# Side-chain requirements of a nanobody interface with emfourin

The target, the protealysin inhibitor emfourin from Janibacter: MGVTPAGEGGAPDPAREQPEPVDGAADAALRLTRTGGVAGLTRTRELTLGELPEPDARAFRSLIEGPQLPRLADEAPPRPDAFCYGLSCERPELDVQVPEAALPQATRRLFERTLRREG

The starting binder, a 119-residue nanobody: QVQLVESGGGLVQAGGTLKLSCAASGSISRIFTMAWYRQAPGKQRELVASITSFGSTSYADSVKGRFTISKDNAENTLYLRMNSLKPEDTAVYYCKAFQFRDYGAETYWGQGTQVTVSS

Predicted complex (target, then binder):
Amino acid sequence: MGVTPAGEGGAPDPAREQPEPVDGAADAALRLTRTGGVAGLTRTRELTLGELPEPDARAFRSLIEGPQLPRLADEAPPRPDAFCYGLSCERPELDVQVPEAALPQATRRLFERTLRREG
Amino acid sequence: QVQLVESGGGLVQAGGTLKLSCAASGSISRIFTMAWYRQAPGKQRELVASITSFGSTSYADSVKGRFTISKDNAENTLYLRMNSLKPEDTAVYYCKAFQFRDYGAETYWGQGTQVTVSS
């Protein structure tokens, strides 16, 4: 039986990200993707929250910081020929895929107008 | 893989100016945002300024009007010009790059450069 040395005084890691809420998700990078549907096309938009109208940015912050999307992703099976939405976020870190049918109507509308806006 | 190397830190009198550089190399074509963070002794790392690949910038309130973030796309170098420096700007300054991947996202940090502002 040997004692494994603890990693006391482990390697300095100044590049290691520390847990900190700093200037929020306001300028965090966000990617919204829609896949599937009858045509099977993919549409993607990459943006920061600061590019969005204030009400939409608030709605995205609520979705990103809350538990709703991860819960929906776990509970809903994909449906053939229906859209599936992906949302990835830099701060906080989030990467979820949610079928269209699982989304509340307000959230689906938010995603659709966001995808349409820079197009 | 993205590698980030900061330079330009040092000791400067209050009211002075410094220009920080962050050279990015490696698989850099997909970088979506770059940013400067700082960490003072005993404090959490905080966002100072960010810039998107499209040139949109954002600043912490504490540095607005004094600091300017910019990026030279030809040299893949991020800059932070710091004017009117104050002792409270003393910190290790870190360069960050963020990119989306096919799944998820990746964040890269530099090793940091010390800025010390004396009275």
């Amino acid at each position: 039986m040997g004692v494994t040395p603890a990693g006391e005084g482990g390697a300095p890691d100044p590049a290691r990200e520390q847990p900190e809420p700093v200037d929020g998700a306001a300028d965090a990078a966000l990617r919204l993707t829609r896949t599937g549907g009858v045509a099977g096309l993919t549409r993607t938009r990459e943006l920061t929250l600061g590019e969005l109208p204030e009400p939409d940015a608030r709605a995205f912050r609520s979705l990103i910081e809350g538990p709703q999307l991860p819960r929906l992703a776990d509970e809903a099976p994909p449906r053939p020929d229906a859209f599936c939405y992906g949302l990835s976020c830099e701060r906080p870190e989030l990467d979820v895929q949610v079928p269209e049918a699982a989304l509340p109507q307000a959230t689906r509308r938010l995603f659709e107008r966001t995808l349409r806006r820079e197009g | 893989q993205v590698q980030l190397v900061e330079s330009g830190g040092g000791l400067v009198q209050a009211g002075g100016t410094l220009k920080l550089s962050c050279a990015a190399s490696g698989s850099i074509s997909r970088i979506f945002t770059m940013a400067w963070y700082r960490q003072a002794p005993g404090k959490q790392r905080e966002l100072v300024a960010s810039i998107t690949s499209f040139g949109s910038t954002s600043y912490a309130d504490s540095v607005k009007g004094r600091f300017t973030i910019s990026k030279d796309n030809a040299e893949n170098t991020l800059y932070l010009r710091m004017n009117s420096l104050k002792p409270e700007d003393t910190a290790v300054y870190y360069c960050k790059a963020f990119q989306f991947r096919d799944y998820g996202a990746e964040t890269y940090w530099g090793q940091g450069t010390q800025v010390t502002v004396s009275s």

The site centred on the target's strand residues Ala29 to Arg31, Glu46 to Thr48 and Ser88, bordered by Asp27, Glu51, Glu90 and Arg91. In the starting model, the binder's Phe32, Phe98 and Phe100 lay around target Ala29. Binder Lys96 formed a salt bridge with target Glu90, and binder Ser58 hydrogen-bonded to target Asp27.

All structures and binding effects described here came from computation rather than experiment. Numbering is sequential along each chain and follows no antibody scheme. Mutations always refer to the binder, and each variant was built on and compared with the incumbent, the best design up to that point.

## The CDR2 and CDR3 margins

The first variant combined G55D in CDR2 with D102E and E106A in CDR3, and predicted binding was essentially unchanged. Positions 55 and 106 had no lasting contact with the target before or after, and Glu102 only grazed target Arg31, as Asp102 had. Binder Ser50 gained a hydrogen bond to target Asp27, and the Gly104 backbone one to target Arg31, but the starting design remained the incumbent.

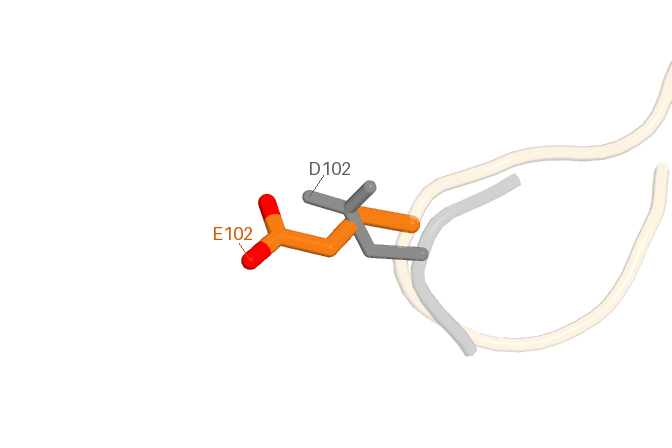
D102E, with the old binder laid onto the new pose and no target residue near enough to draw; close-ups show old side chains gray, new ones orange and target residues blue. The close-ups each come from a single predicted structure, whose polar contacts are dashed; a bond that most other predictions lack is treated as absent in the text.

S50N, S58T and D102S together also came out about level in the prediction and were not kept. Thr58 lost the serine's hydrogen bond to target Asp27, Asn50 only brushed target Asp27 and Arg91, and Ser102 fell out of contact. As the binder shifted, its Gly104 lost a backbone hydrogen bond to target Asp95 while its framework Arg45 gained a hydrogen bond to target Gln18, so losses and gains may have cancelled.

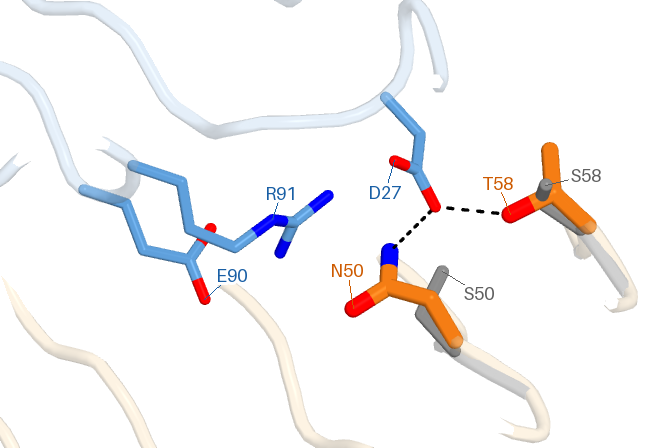
S58T and S50N near target Asp27, Glu90 and Arg91, with the old binder laid onto the new pose.

With F54R, R101L and A105S, predicted binding was improved. Phe54 had made no sustained contact, whereas Arg54, in a shifted pose, formed a salt bridge with target Glu51 and a hydrogen bond to the backbone of target Glu46. A long cationic side chain suits this acidic edge and plausibly contributed, although it was not tested alone. Leu101 kept the backbone hydrogen bond to target Arg31 while removing a positive charge near it, and position 105 stayed clear of the target. This variant became the incumbent.

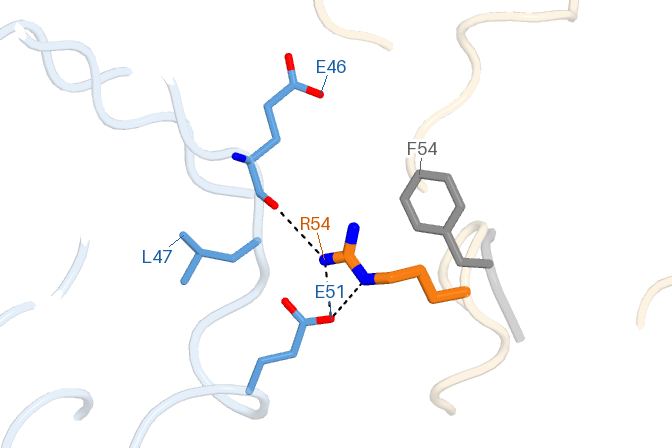
F54R beside target Glu46, Leu47 and Glu51.

## The aromatic residues and their neighbours

The next variant carried S50Y, F98I and L101F, and it came out far behind in the prediction. No reliable pose was obtained, so only the former contacts could guide interpretation. Ser50 had hydrogen-bonded to target Asp27, Phe98 had rested against target Ala29 and Glu90, and Leu101 had bound through its backbone. Tyrosine may have crowded the serine's space, and branched isoleucine may have been a poor substitute for a flat ring.

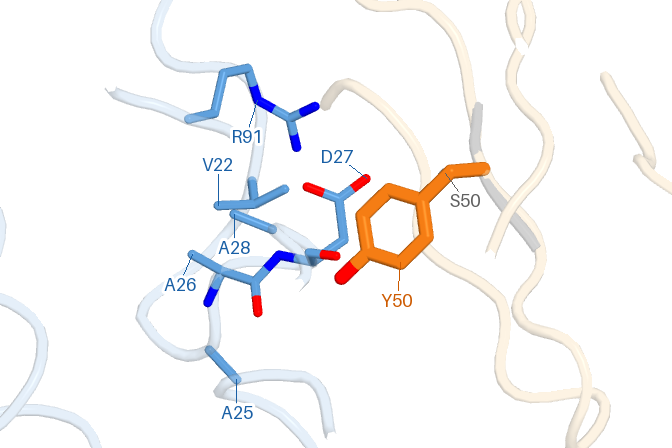
S50Y laid onto the earlier design's pose, near target Ala25, Asp27 and Arg91.

Predicted binding was likewise sharply reduced by S50K, R54K and F98R, with no dependable placement of the binder. Arginine at position 98 might seem to complement target Glu90, but it replaced the ring covering target Ala29 and added positive charge near target Arg91. Lys54 also lacked the guanidinium group with which arginine can bridge several acceptors, and Lys50 replaced the small hydroxyl partner of target Asp27.

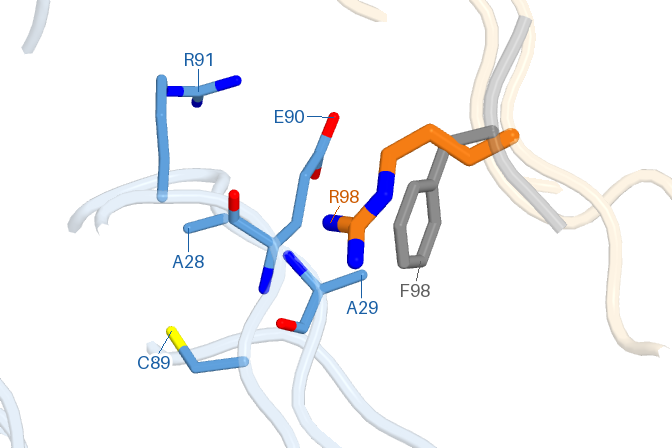
F98R laid onto the earlier design's pose, near target Ala29, Glu90 and Arg91.

When T52Y, Y59F and F100Y were introduced, the modelled interaction became much weaker and the pose uncertain. In CDR2, Thr52 had lightly touched target Thr48, and Tyr59 had no regular partner. Phe100, however, had lain across target Ala29, Leu30, Arg31 and Glu46. An added hydroxyl can be costly if buried without a partner, though the bulk of Tyr52 was another possible cause.

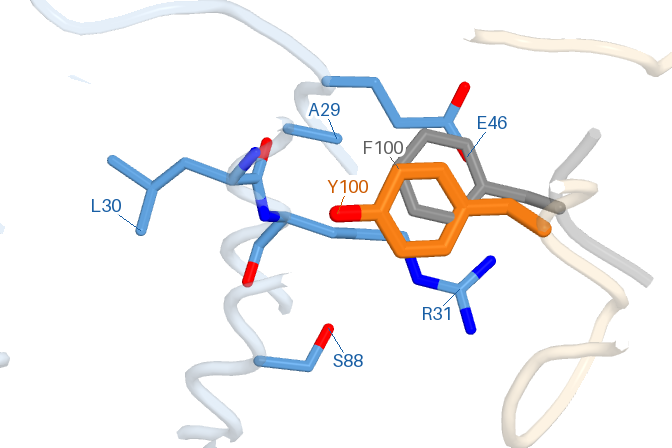
F100Y among target Ala29, Leu30, Arg31, Glu46 and Ser88.

F32P, R54K and F98Y also fell far behind in the prediction, leaving no trustworthy structure. Phe32 of CDR1 had covered target Ala29, Glu46 and Leu47, and proline both removed that ring and constrained the backbone. The packing of Phe98 and the polar contacts of Arg54 were put at risk simultaneously, so the loss could not be assigned to one mutation.

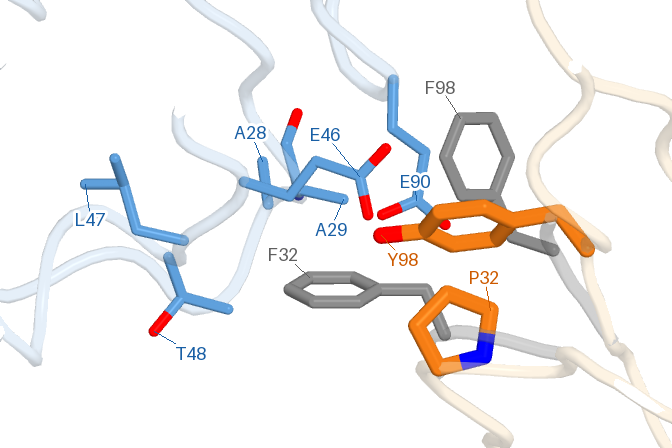
F98Y and F32P laid onto the earlier design's pose, near target Ala29, Glu46, Leu47 and Glu90.

Pairing S56R with F100W greatly improved predicted binding. Ser56 in CDR2 had been out of contact, but Arg56 formed a salt bridge with target Asp27, lay against target Gly50 and hydrogen-bonded to its backbone. Trp100 kept the phenylalanine's contacts and also reached target Ser88. The pose moved, costing the hydrogen bonds from binder Tyr37 to target Arg91 and from binder Arg54 to the target Glu46 backbone. Charge pairing and broader packing could both have contributed, and both mutations passed into the new incumbent.

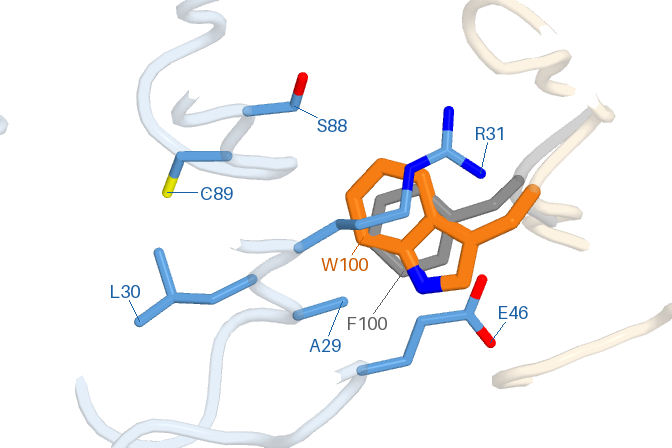
F100W among target Ala29, Leu30, Arg31, Glu46 and Ser88.

## The charged rim and adjoining positions

R30A with K96N made the modelled interaction much weaker, and the complex could not be placed with confidence. Arg30 in CDR1 had no persistent contact in the incumbent, whereas Lys96 in CDR3 had paired with target Glu90. Asparagine is shorter and neutral, so losing this salt bridge was the likelier explanation, even though it also removed a like charge near target Arg91.

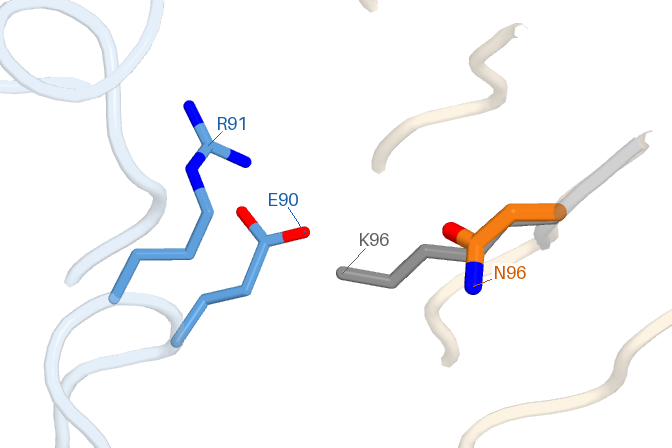
K96N laid onto the earlier design's pose, beside target Glu90 and Arg91.

A variant containing R56S, D102R and S105N left predicted binding about the same and was not retained. Ser56 lost the arginine's contacts with target Asp27 and Gly50, Arg102 merely skimmed target Arg31, and Asn105 found no partner. In the altered pose, binder Ser50 regained a hydrogen bond to target Asp27, perhaps compensating. Arg56 was therefore not indispensable in this background.

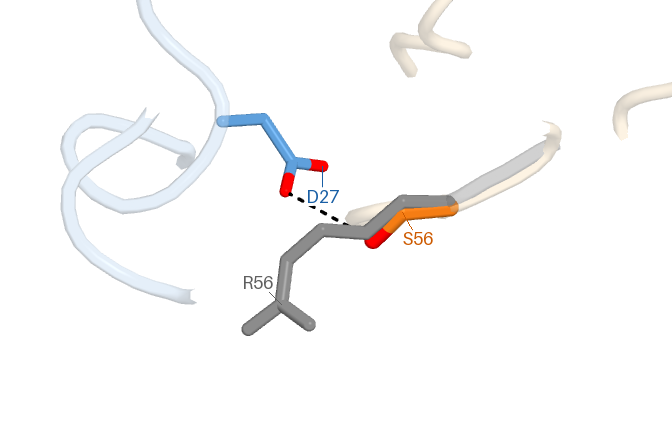
R56S near target Asp27, with the old binder laid onto the new pose.

S53N, S58A and W100F came out ahead in the prediction. Phe100 covered the same target residues as tryptophan, including Ser88, suggesting that the larger ring was unnecessary. Ala58 sat against target Asp27, where serine had made only glancing contacts with Asp23, Gly24 and Asp27, while position 53 remained out of contact. The pose shifted, and binder Arg56 added a hydrogen bond to target Thr48. A closer fit of CDR2 may have explained the gain, and all three mutations were carried forward.

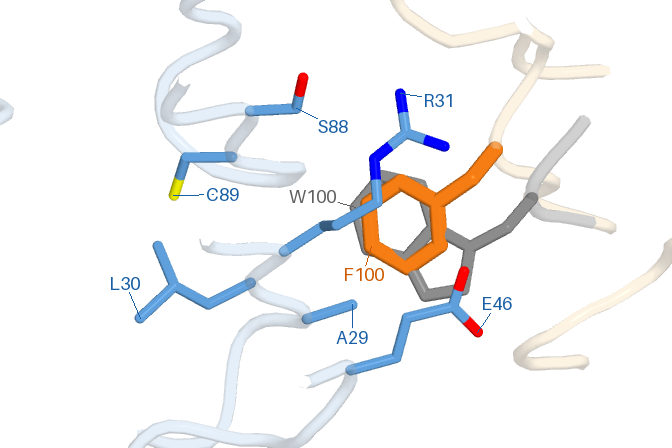
W100F among target Ala29, Leu30, Arg31, Glu46 and Ser88.

## CDR3 against the target strands

F98A, L101P and D102N strongly reduced predicted binding and yielded no credible pose. Alanine removed the ring lying on target Ala29 and Glu90. Proline, which has no amide hydrogen and restricts the chain, may have disturbed the backbone hydrogen bond from position 101 to target Arg31. Asp102 had been peripheral and had tolerated other replacements, making it a less likely cause.

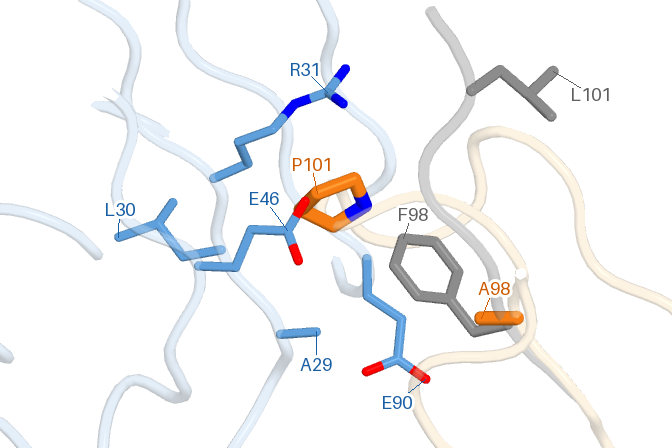
L101P and F98A laid onto the earlier design's pose, near target Ala29, Arg31 and Glu90.

The modelled interaction also weakened greatly with R56Y, F100I and S105T, and the binder's position became unclear. Tyrosine could not reproduce the salt bridge from Arg56 to target Asp27, and isoleucine probably could not span target Ala29 to Ser88 as the ring had. Ser105 had only grazed target Glu93 and Asp95.

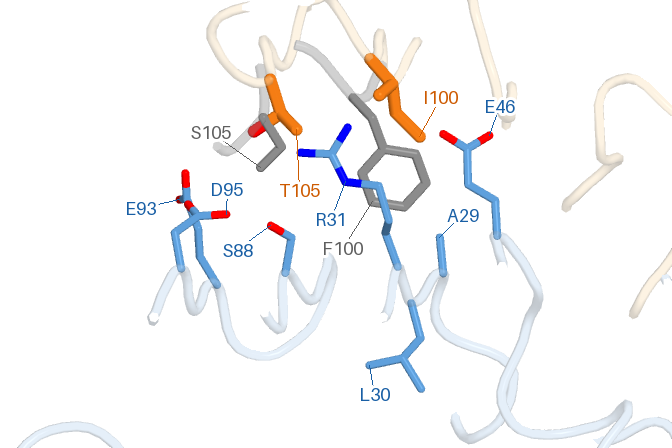
F100I and S105T laid onto the earlier design's pose, near target Ala29, Arg31, Ser88 and Asp95.

For F98Y, G104A and S105D, the prediction placed the variant far behind, without a reliable structure. Tyr98 added a hydroxyl to the ring on target Ala29, and Asp105 brought negative charge toward target Glu93 and Asp95. Gly104 had hydrogen-bonded through its backbone to target Arg31, possibly in a conformation that a side chain would hinder.

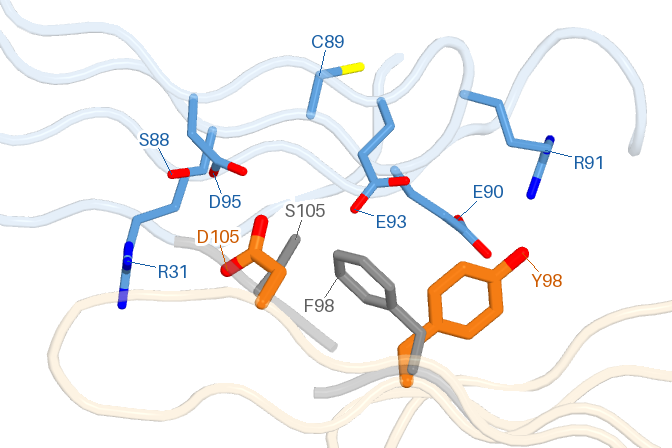
F98Y and S105D laid onto the earlier design's pose, near target Glu90, Glu93 and Asp95.

Combining K96R, F100Y and G104L caused another large reduction in predicted binding, again with an unresolved pose. Arg96 preserved the charge that paired with target Glu90, but its broader tip may have fitted poorly near target Arg91. The hydroxyl at position 100 and the bulk replacing Gly104, both near target Arg31, were equally plausible causes.

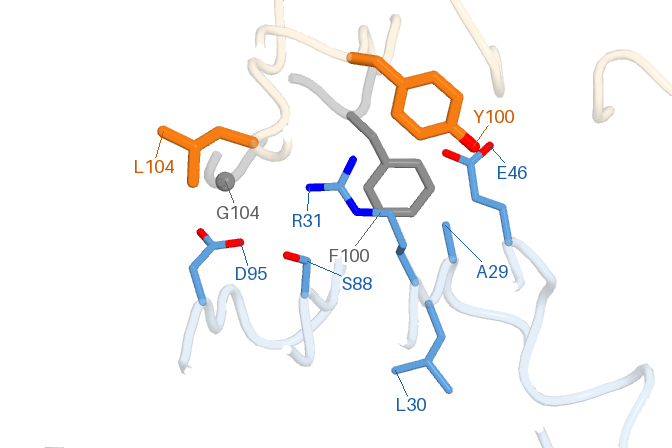
F100Y and G104L laid onto the earlier design's pose, near target Arg31, Ser88 and Asp95.

With R56M, F98Y and F100Y, the modelled interaction was far weaker and no convincing complex emerged. Methionine offered length but neither the charge nor the hydrogen-bond donors that Arg56 had presented to target Asp27, Thr48 and Gly50. Since an earlier variant had tolerated losing that arginine, the two tyrosines around target Ala29 were the stronger suspects.

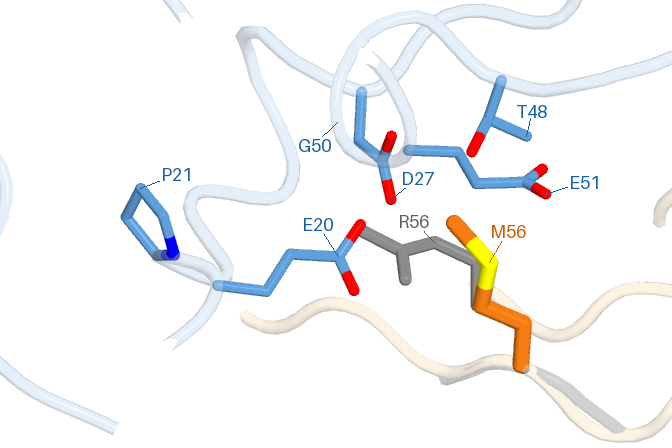
R56M laid onto the earlier design's pose, near target Asp27, Thr48, Gly50 and Glu51.

## The interface as a whole

The best design was the incumbent established by S53N, S58A and W100F. It differed from the start by S53N, F54R, S56R, S58A, R101L and A105S, had a confidently modelled interface and came out far ahead of the start in the prediction.

Its sequence: QVQLVESGGGLVQAGGTLKLSCAASGSISRIFTMAWYRQAPGKQRELVASITNRGRTAYADSVKGRFTISKDNAENTLYLRMNSLKPEDTAVYYCKAFQFLDYGSETYWGQGTQVTVSS

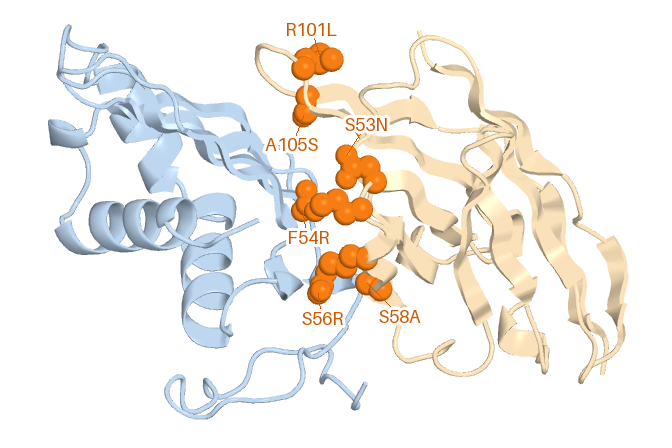
The final complex, with the target pale blue, the binder pale orange and side chains that differ from the start as orange spheres.

The predictions favored an aromatic centre of binder Phe32, Phe98 and Phe100 around target Ala29. Position 100 also accepted tryptophan, but every variant that replaced Phe98, or put tyrosine or isoleucine at 100, was predicted to bind much more weakly. Because mutations always came in groups, these preferences remained inferences.

Around that centre, the models favored positive side chains facing the target's acids: Lys96 at Glu90, Arg54 at Glu51 and, less strictly, Arg56 at Asp27. They also favored small residues at binder positions 50 and 58, and a CDR3 backbone free to hydrogen-bond to target Arg31 through Leu101 and Gly104, while position 102 tolerated varied chemistry. The predictions argued against adding hydroxyls to the central rings or removing those rings, replacing Lys96, placing proline at 32 or 101, and adding a side chain at 104.